The target was a NUDIX hydrolase from Hyphomicrobiales, possibly a single domain of the protein. Its binding site combined an exposed strand with a neighbouring proline-rich loop and the start of a helix.

Target sequence: MSTLRPVLATSAAVFRDGRVLLARRGQRPSLGLWTLPGGRVEPGETLAVAAAREVMEEVGVSCAILGVAGAVDVIQRAEDGTLGAHFVVVSHAARWVGGEPQTGPEAAEIGWFAPGALPPDTTPGLGSIVAAAHLLAIADRTPEADS

Starting 64-residue minibinder: EEEVSDDYRIRIFPNRDGTWTVELTFPDDGWRITISLTFKNEADARKYARELKRFAARERARQR

Predicted starting complex, target first:
Amino acid sequence: MSTLRPVLATSAAVFRDGRVLLARRGQRPSLGLWTLPGGRVEPGETLAVAAAREVMEEVGVSCAILGVAGAVDVIQRAEDGTLGAHFVVVSHAARWVGGEPQTGPEAAEIGWFAPGALPPDTTPGLGSIVAAAHLLAIADRTPEADS
Amino acid sequence: EEEVSDDYRIRIFPNRDGTWTVELTFPDDGWRITISLTFKNEADARKYARELKRFAARERARQR
């Protein structure tokens, strides 16, 4: 294929008991960096469906997508300026519904972290995306029936 | 407004609609990677830029 087009990708920050689920890469590229589960949106998939599917495929967890936390452009260029790839990654906030996280072929570690105390070796900008997603997760929670 | 180190460059700038964009450009495996994210306000953009500075510092330290 000679056509270069932006590729749509998605991820989800899944929250359970105030902690976010992260996966640490066990293979190159980005070996050893913590990130959100995610991947490419398949033809015909909505963003929310793709995010939930990728979470299930990568870490074995069911989740309910709560909304879009942000969108990030990732643009790769060769040294001569030639465009090599353009990903648009739409990150979501999600609530854990079921399942216990499982490591797989791609993840060396999986863990639940407080949004304000993420591990130091993360993909760039993860903290800000998790913070935005956390606000959505808080807003989604039903107030106790004392309102 | 820009933050610059050898191979790691951080740019922060306002847009016409009042939002703010932060960009990080860095080398990876023979590519130059640009990551760009837009925020509703300057304070959030600057917070993100500080996070990217810490990322850049860690990556430089790992490469020594």

The structures and binding effects came from prediction rather than measurement, and are presumably reasonable guesses. Initially, the binder's fourth strand paired with target Asp73, Ile75 and Arg77, while its helix lay against the stretch from Pro120 to Ser128. Each design mutated the parent sequence, the best binder up to that point.

## Design 1: positions 33 and 55

Isoleucine 33, against target Gln76, went to glutamine, and phenylalanine 55, against target Pro124, to alanine. Judged against the parent sequence, the mutations conferred greatly diminished predicted binding. No reliable bound arrangement emerged. Losing two hydrophobic side chains may have undermined both docking and folding.

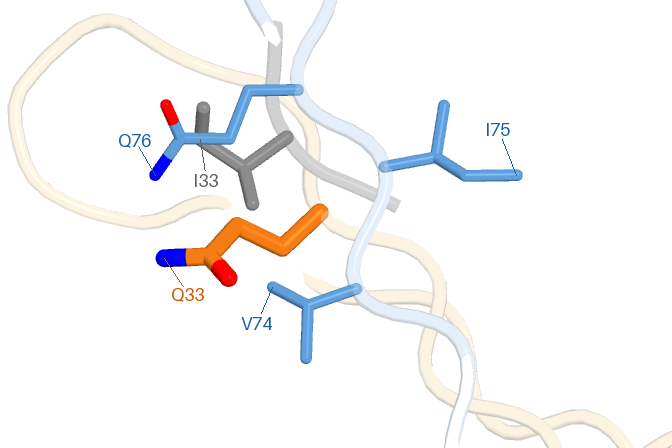
Isoleucine 33 to glutamine beside Val74, Ile75 and Gln76, with the old side chain gray, the new orange and the target blue. The close-ups each come from a single predicted structure, whose polar contacts are dashed; some don't hold up in repeat predictions, and the text doesn't count them.

## Design 2: positions 28 and 37

Aspartate 28, without a steady partner, went to glutamate, and leucine 37, against target Ala71 and Val72, to methionine. The result was likely a far better binder and became the parent sequence. Glu28 hydrogen-bonded to target Ser30, while Met37 reached target Gly70 and Ile129. Extra reach may have helped at either position.

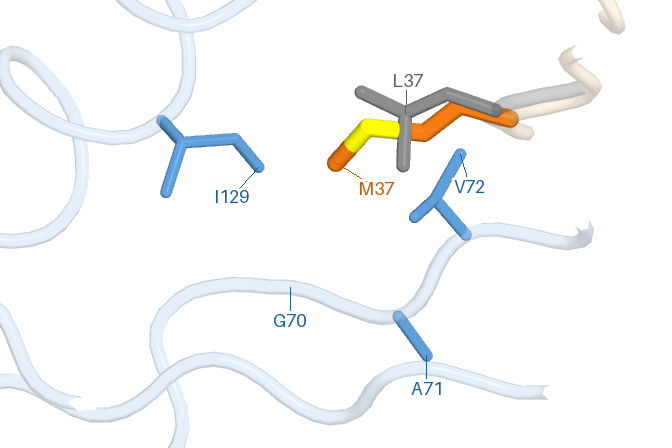
Leucine 37 to methionine near target Gly70, Ala71, Val72 and Ile129.

## Design 3: positions 37 and 58

Methionine 37, on target Gly70 and Ile129, went to phenylalanine. Arginine 58, which hydrogen-bonded to target Pro120's backbone and salt-bridged Asp121, went to tryptophan. Predicted affinity turned out much lower. Phe37 added target Ala71 and Val72, and Trp58 rested on target Leu33 and Asp121, but the arginine's polar bonds vanished, as did a Glu28–Ser30 bond. The added bulk apparently could not compensate.

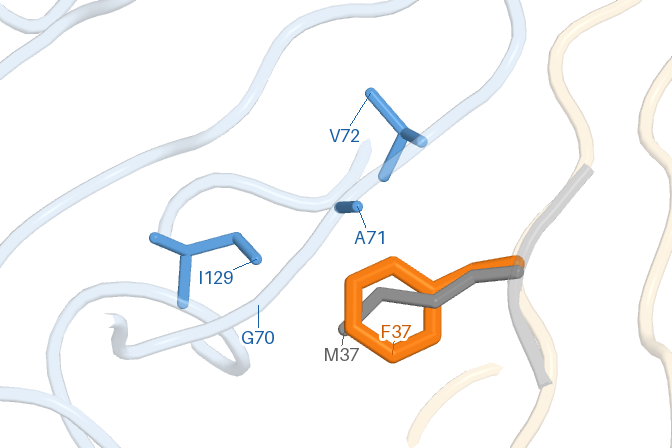
Methionine 37 to phenylalanine near target Gly70, Ala71, Val72 and Ile129.

## Design 4: positions 29 and 52

Aspartate 29, salt-bridged to target Arg28, went to asparagine, and leucine 52, on target Pro124, to phenylalanine. As a result, predicted affinity decreased. Neutral Asn29 lost its partner, and Phe52 only grazed the proline. Either the missing charge or an ill-fitting ring could have been responsible.

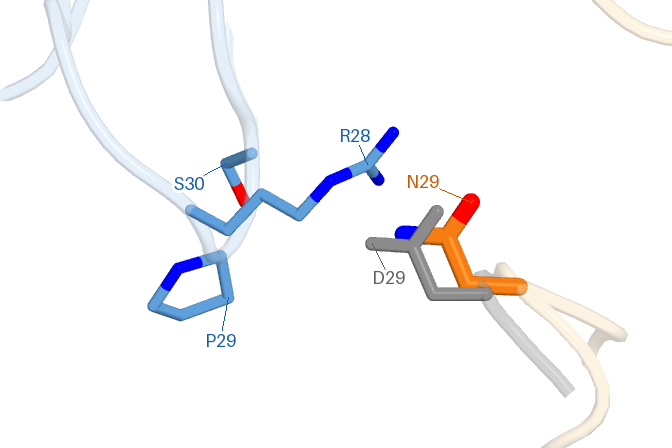
Aspartate 29 to asparagine near target Arg28, Pro29 and Ser30.

## Design 5: positions 32 and 48

Arginine 32, backbone-paired with target Arg77 and salt-bridged to Glu79, went to glutamate. Tyrosine 48, on target Gly125 and Ser128, went to glutamine. On this prediction, binding would be about the same. Glu32 kept only the backbone pairing. Gln48 traded ring packing for a hydrogen bond to Ser128, perhaps offsetting losses that included Met37's contact with target Ile129.

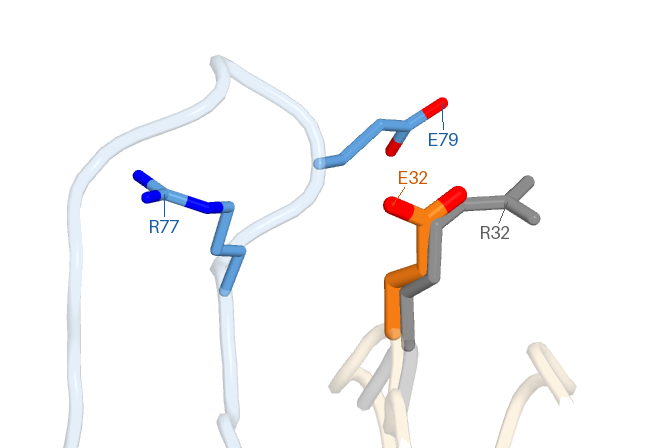
Arginine 32 to glutamate near target Arg77 and Glu79.

## Design 6: positions 35 and 48

Isoleucine 35, on target Val74 and Pro124, went to valine, and tyrosine 48, on target Gly125 and Ser128, to histidine. Compared with the parent sequence, the pair conferred improved predicted binding and was carried forward. Val35 only brushed the target, and Glu28 kept just its bond to target Ser30's backbone. His48 preserved the packing and added a hydrogen bond to Ser128. Combining both plausibly helped, although neither mutation was tested alone.

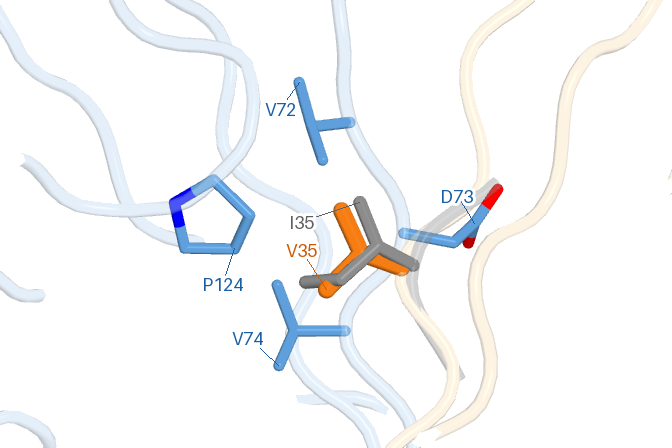
Isoleucine 35 to valine near target Val72, Asp73, Val74 and Pro124.

## Design 7: positions 13 and 54

Phenylalanine 13 went to methionine and arginine 54 to alanine; neither had a steady target contact. The binder was likely on par with the parent sequence, which stayed. The replacements made no lasting contacts either, presumably explaining the tolerance.

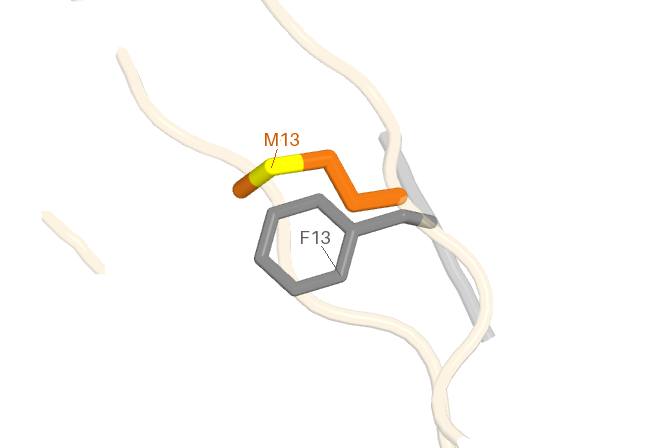
Phenylalanine 13 to methionine, with no target residue close enough to draw.

## Design 8: positions 26 and 47

Phenylalanine 26, on target Pro124, went to tyrosine, and lysine 47, with no steady partner, to alanine. Computed affinity was essentially unchanged. Ala47 stayed unengaged, and Tyr26 still covered the proline, as expected for an aromatic face against its nonpolar ring.

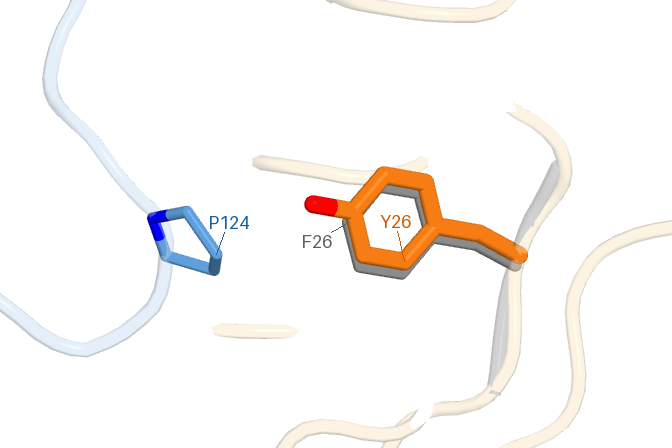
Phenylalanine 26 to tyrosine beside target Pro124.

## Design 9: positions 13 and 32

Phenylalanine 13, away from the target, went to methionine. Arginine 32, backbone-paired with target Arg77 but close to its positive charge, went to glutamate. Predicted affinity held. Met13 remained uninvolved and Glu32 kept the pairing, so removing the like charge apparently mattered little.

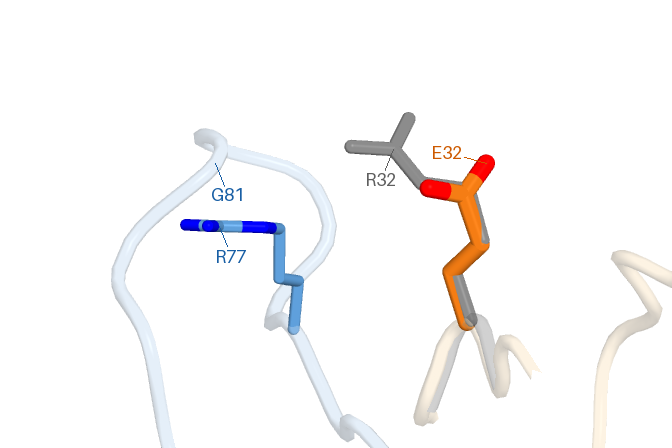
Arginine 32 to glutamate near target Arg77 and Gly81.

## Design 10: positions 40 and 64

Lysine 40 went to proline and arginine 64 to glutamine, both at loop positions lacking steady contacts. In the prediction, binding was scarcely different. Both stayed off the interface, and Val35 settling against target Val74 brought no evident benefit.

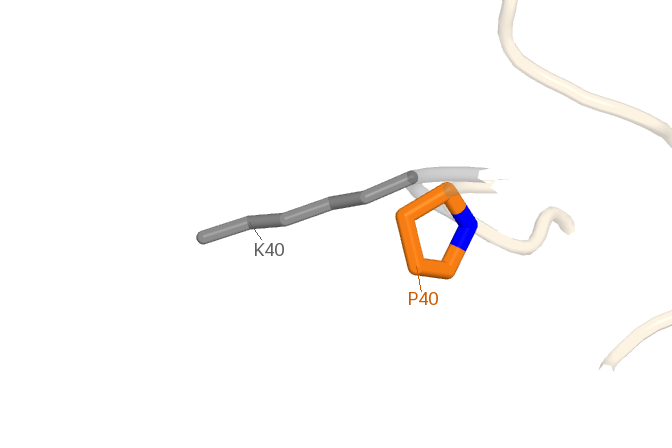
Lysine 40 to proline, with no target residue close enough to draw.

## Design 11: positions 26 and 44

Phenylalanine 26, on target Pro124, went to tyrosine, and aspartate 44, without a steady partner, to leucine. Against the parent sequence, these conferred no real change in modelled binding. Tyr26 retained the proline contact, and Leu44 found no target surface to pack against.

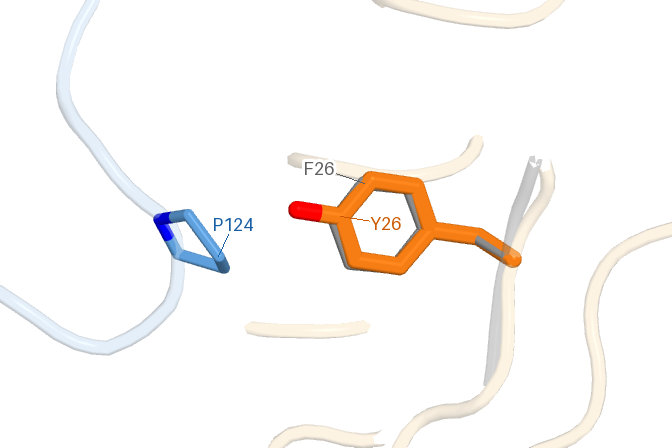
Phenylalanine 26 to tyrosine next to target Pro124.

## Design 12: positions 8 and 47

Tyrosine 8 went to tryptophan and lysine 47 to alanine; neither had steadily touched the target. This binder was likely comparable to the parent sequence. Both positions remained unengaged, so side-chain size probably counted for little.

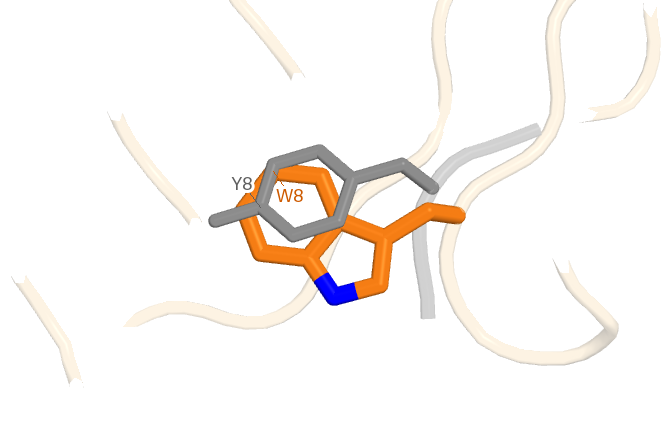
Tyrosine 8 to tryptophan, with no target residue close enough to draw.

## Design 13: positions 28 and 32

Glutamate 28, bonded to target Ser30's backbone, went back to aspartate, and arginine 32, paired with target Arg77, to isoleucine. Predicted affinity came out about level. Asp28 lost the bond, while Ile32 kept the pairing and touched target Glu79. Unless those effects cancelled, Met37 had probably contributed more than Glu28 in design 2.

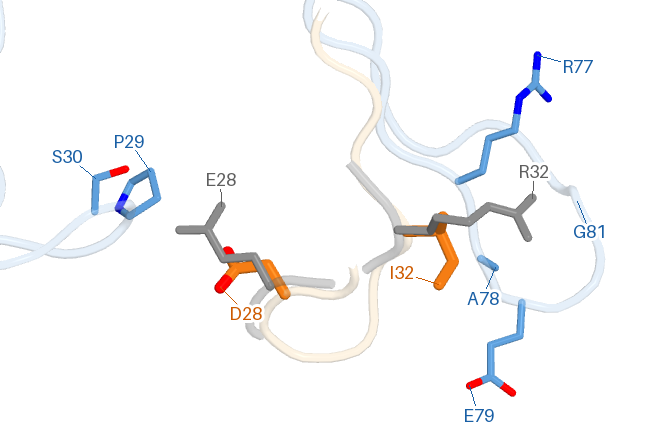
Arginine 32 to isoleucine and glutamate 28 to aspartate near target Ser30, Arg77 and Glu79.

## Design 14: positions 11 and 32

Arginine 11, lacking steady contacts, went to aspartate, and arginine 32, paired with target Arg77, to glutamate. Modelled affinity held after both charge reversals. Asp11 stayed uninvolved, while Phe26 and Phe55 lost contact with target Pro124 and Thr123, respectively. The backbone pairing survived, again suggesting that it mattered more than position 32's charge.

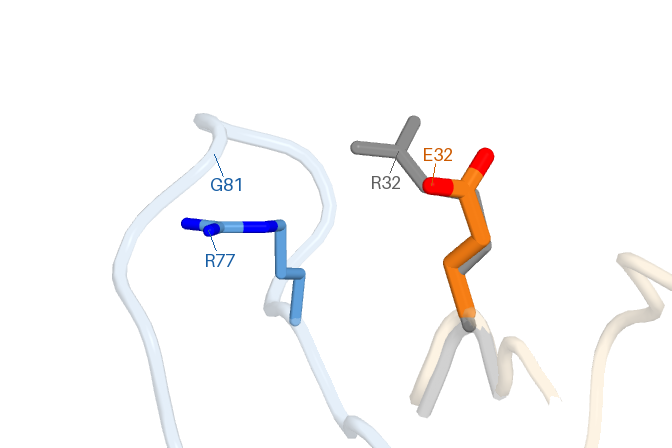
Arginine 32 to glutamate beside target Arg77 and Gly81.

## Design 15: positions 26 and 34

Phenylalanine 26, on target Pro124, went to glutamine, and threonine 34, backbone-paired with target Ile75, to asparagine. On this prediction, binding would be weaker. Gln26 hardly reached the proline, while Asn34 kept the pairing. The lost aromatic ring may have been responsible, or asparagine's poorer suitability for a strand.

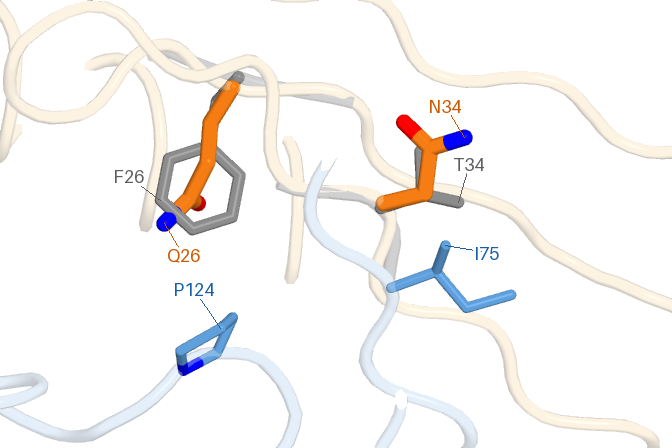
Threonine 34 to asparagine and phenylalanine 26 to glutamine near target Ile75 and Pro124.

## Design 16: positions 31 and 59

Tryptophan 31, covering target Gln76, Arg77, Ala78 and Gly84, went to serine, as did glutamate 59, which skimmed target Leu33. Relative to the parent sequence, predicted binding showed no clear change. Ser59 had no steady partner. Ser31 touched only Gln76 but hydrogen-bonded to it, perhaps compensating for the lost coverage.

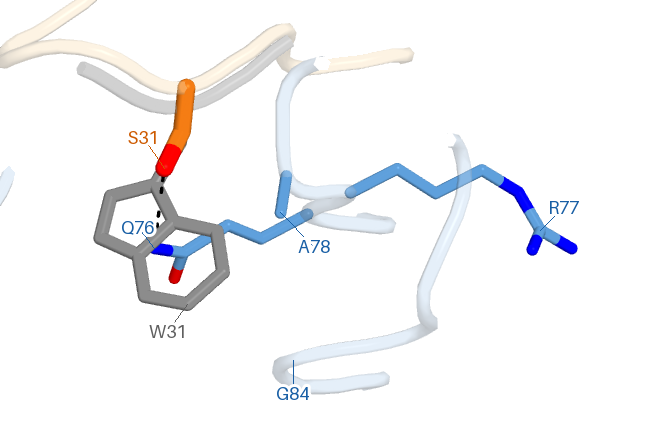
Tryptophan 31 to serine near target Gln76, Arg77, Ala78 and Gly84.

## Design 17: positions 33 and 51

Isoleucine 33, on target Gln76, went to tyrosine. Glutamate 51, bonded to the backbone of target Leu126, Gly127 and Ser128 and to the serine's side chain, went to arginine. The binder was likely on par with the parent sequence. Tyr33 added a hydrogen bond to Gln76, while Arg51 kept only the Ser128 side-chain bond. Glutamate generally suits the exposed amides at a helix's start, so a gain may have masked a loss.

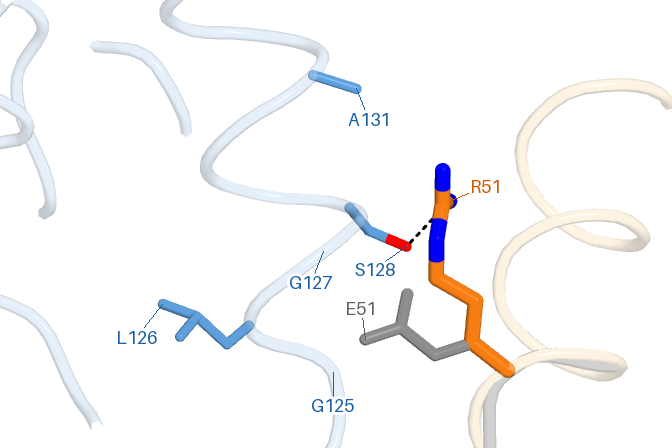
Glutamate 51 to arginine near target Gly125, Leu126, Gly127 and Ser128.

## What the target wanted

Design 6 was the best overall, carrying Glu28, Val35, Met37 and His48. It was predicted to bind far better than the start, with a confidently modelled interface.

Final sequence: EEEVSDDYRIRIFPNRDGTWTVELTFPEDGWRITVSMTFKNEADARKHARELKRFAARERARQR

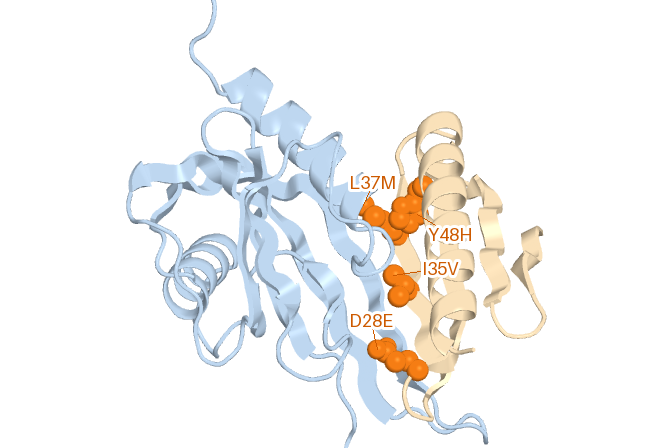
The final complex, with the target pale blue, the binder pale orange and the side chains changed from the start as orange spheres.

The predictions favored a binder strand pairing through positions 32, 34 and 36 with target Arg77, Ile75 and Asp73. They also favored nonpolar cover for target Pro124 from Leu24, Leu52, Phe55 and an aromatic residue at 26. Flexible Met37 reached target Ile129, and His48 both packed against and bonded to Ser128.

Around these, binder Asp29 met target Arg28, Arg58 met Pro120, Arg62 met Asp121, and Glu51 capped the helix. Positions 31, 32 and those off the interface appeared tolerant.

Because mutations came in pairs, the cautions applied to combinations. The predictions disfavored glutamine 33 with alanine 55, phenylalanine 37 with tryptophan 58, asparagine 29 with phenylalanine 52, and glutamine 26 with asparagine 34. Each of these pairs gave up packing on target Pro124, a salt bridge, or both.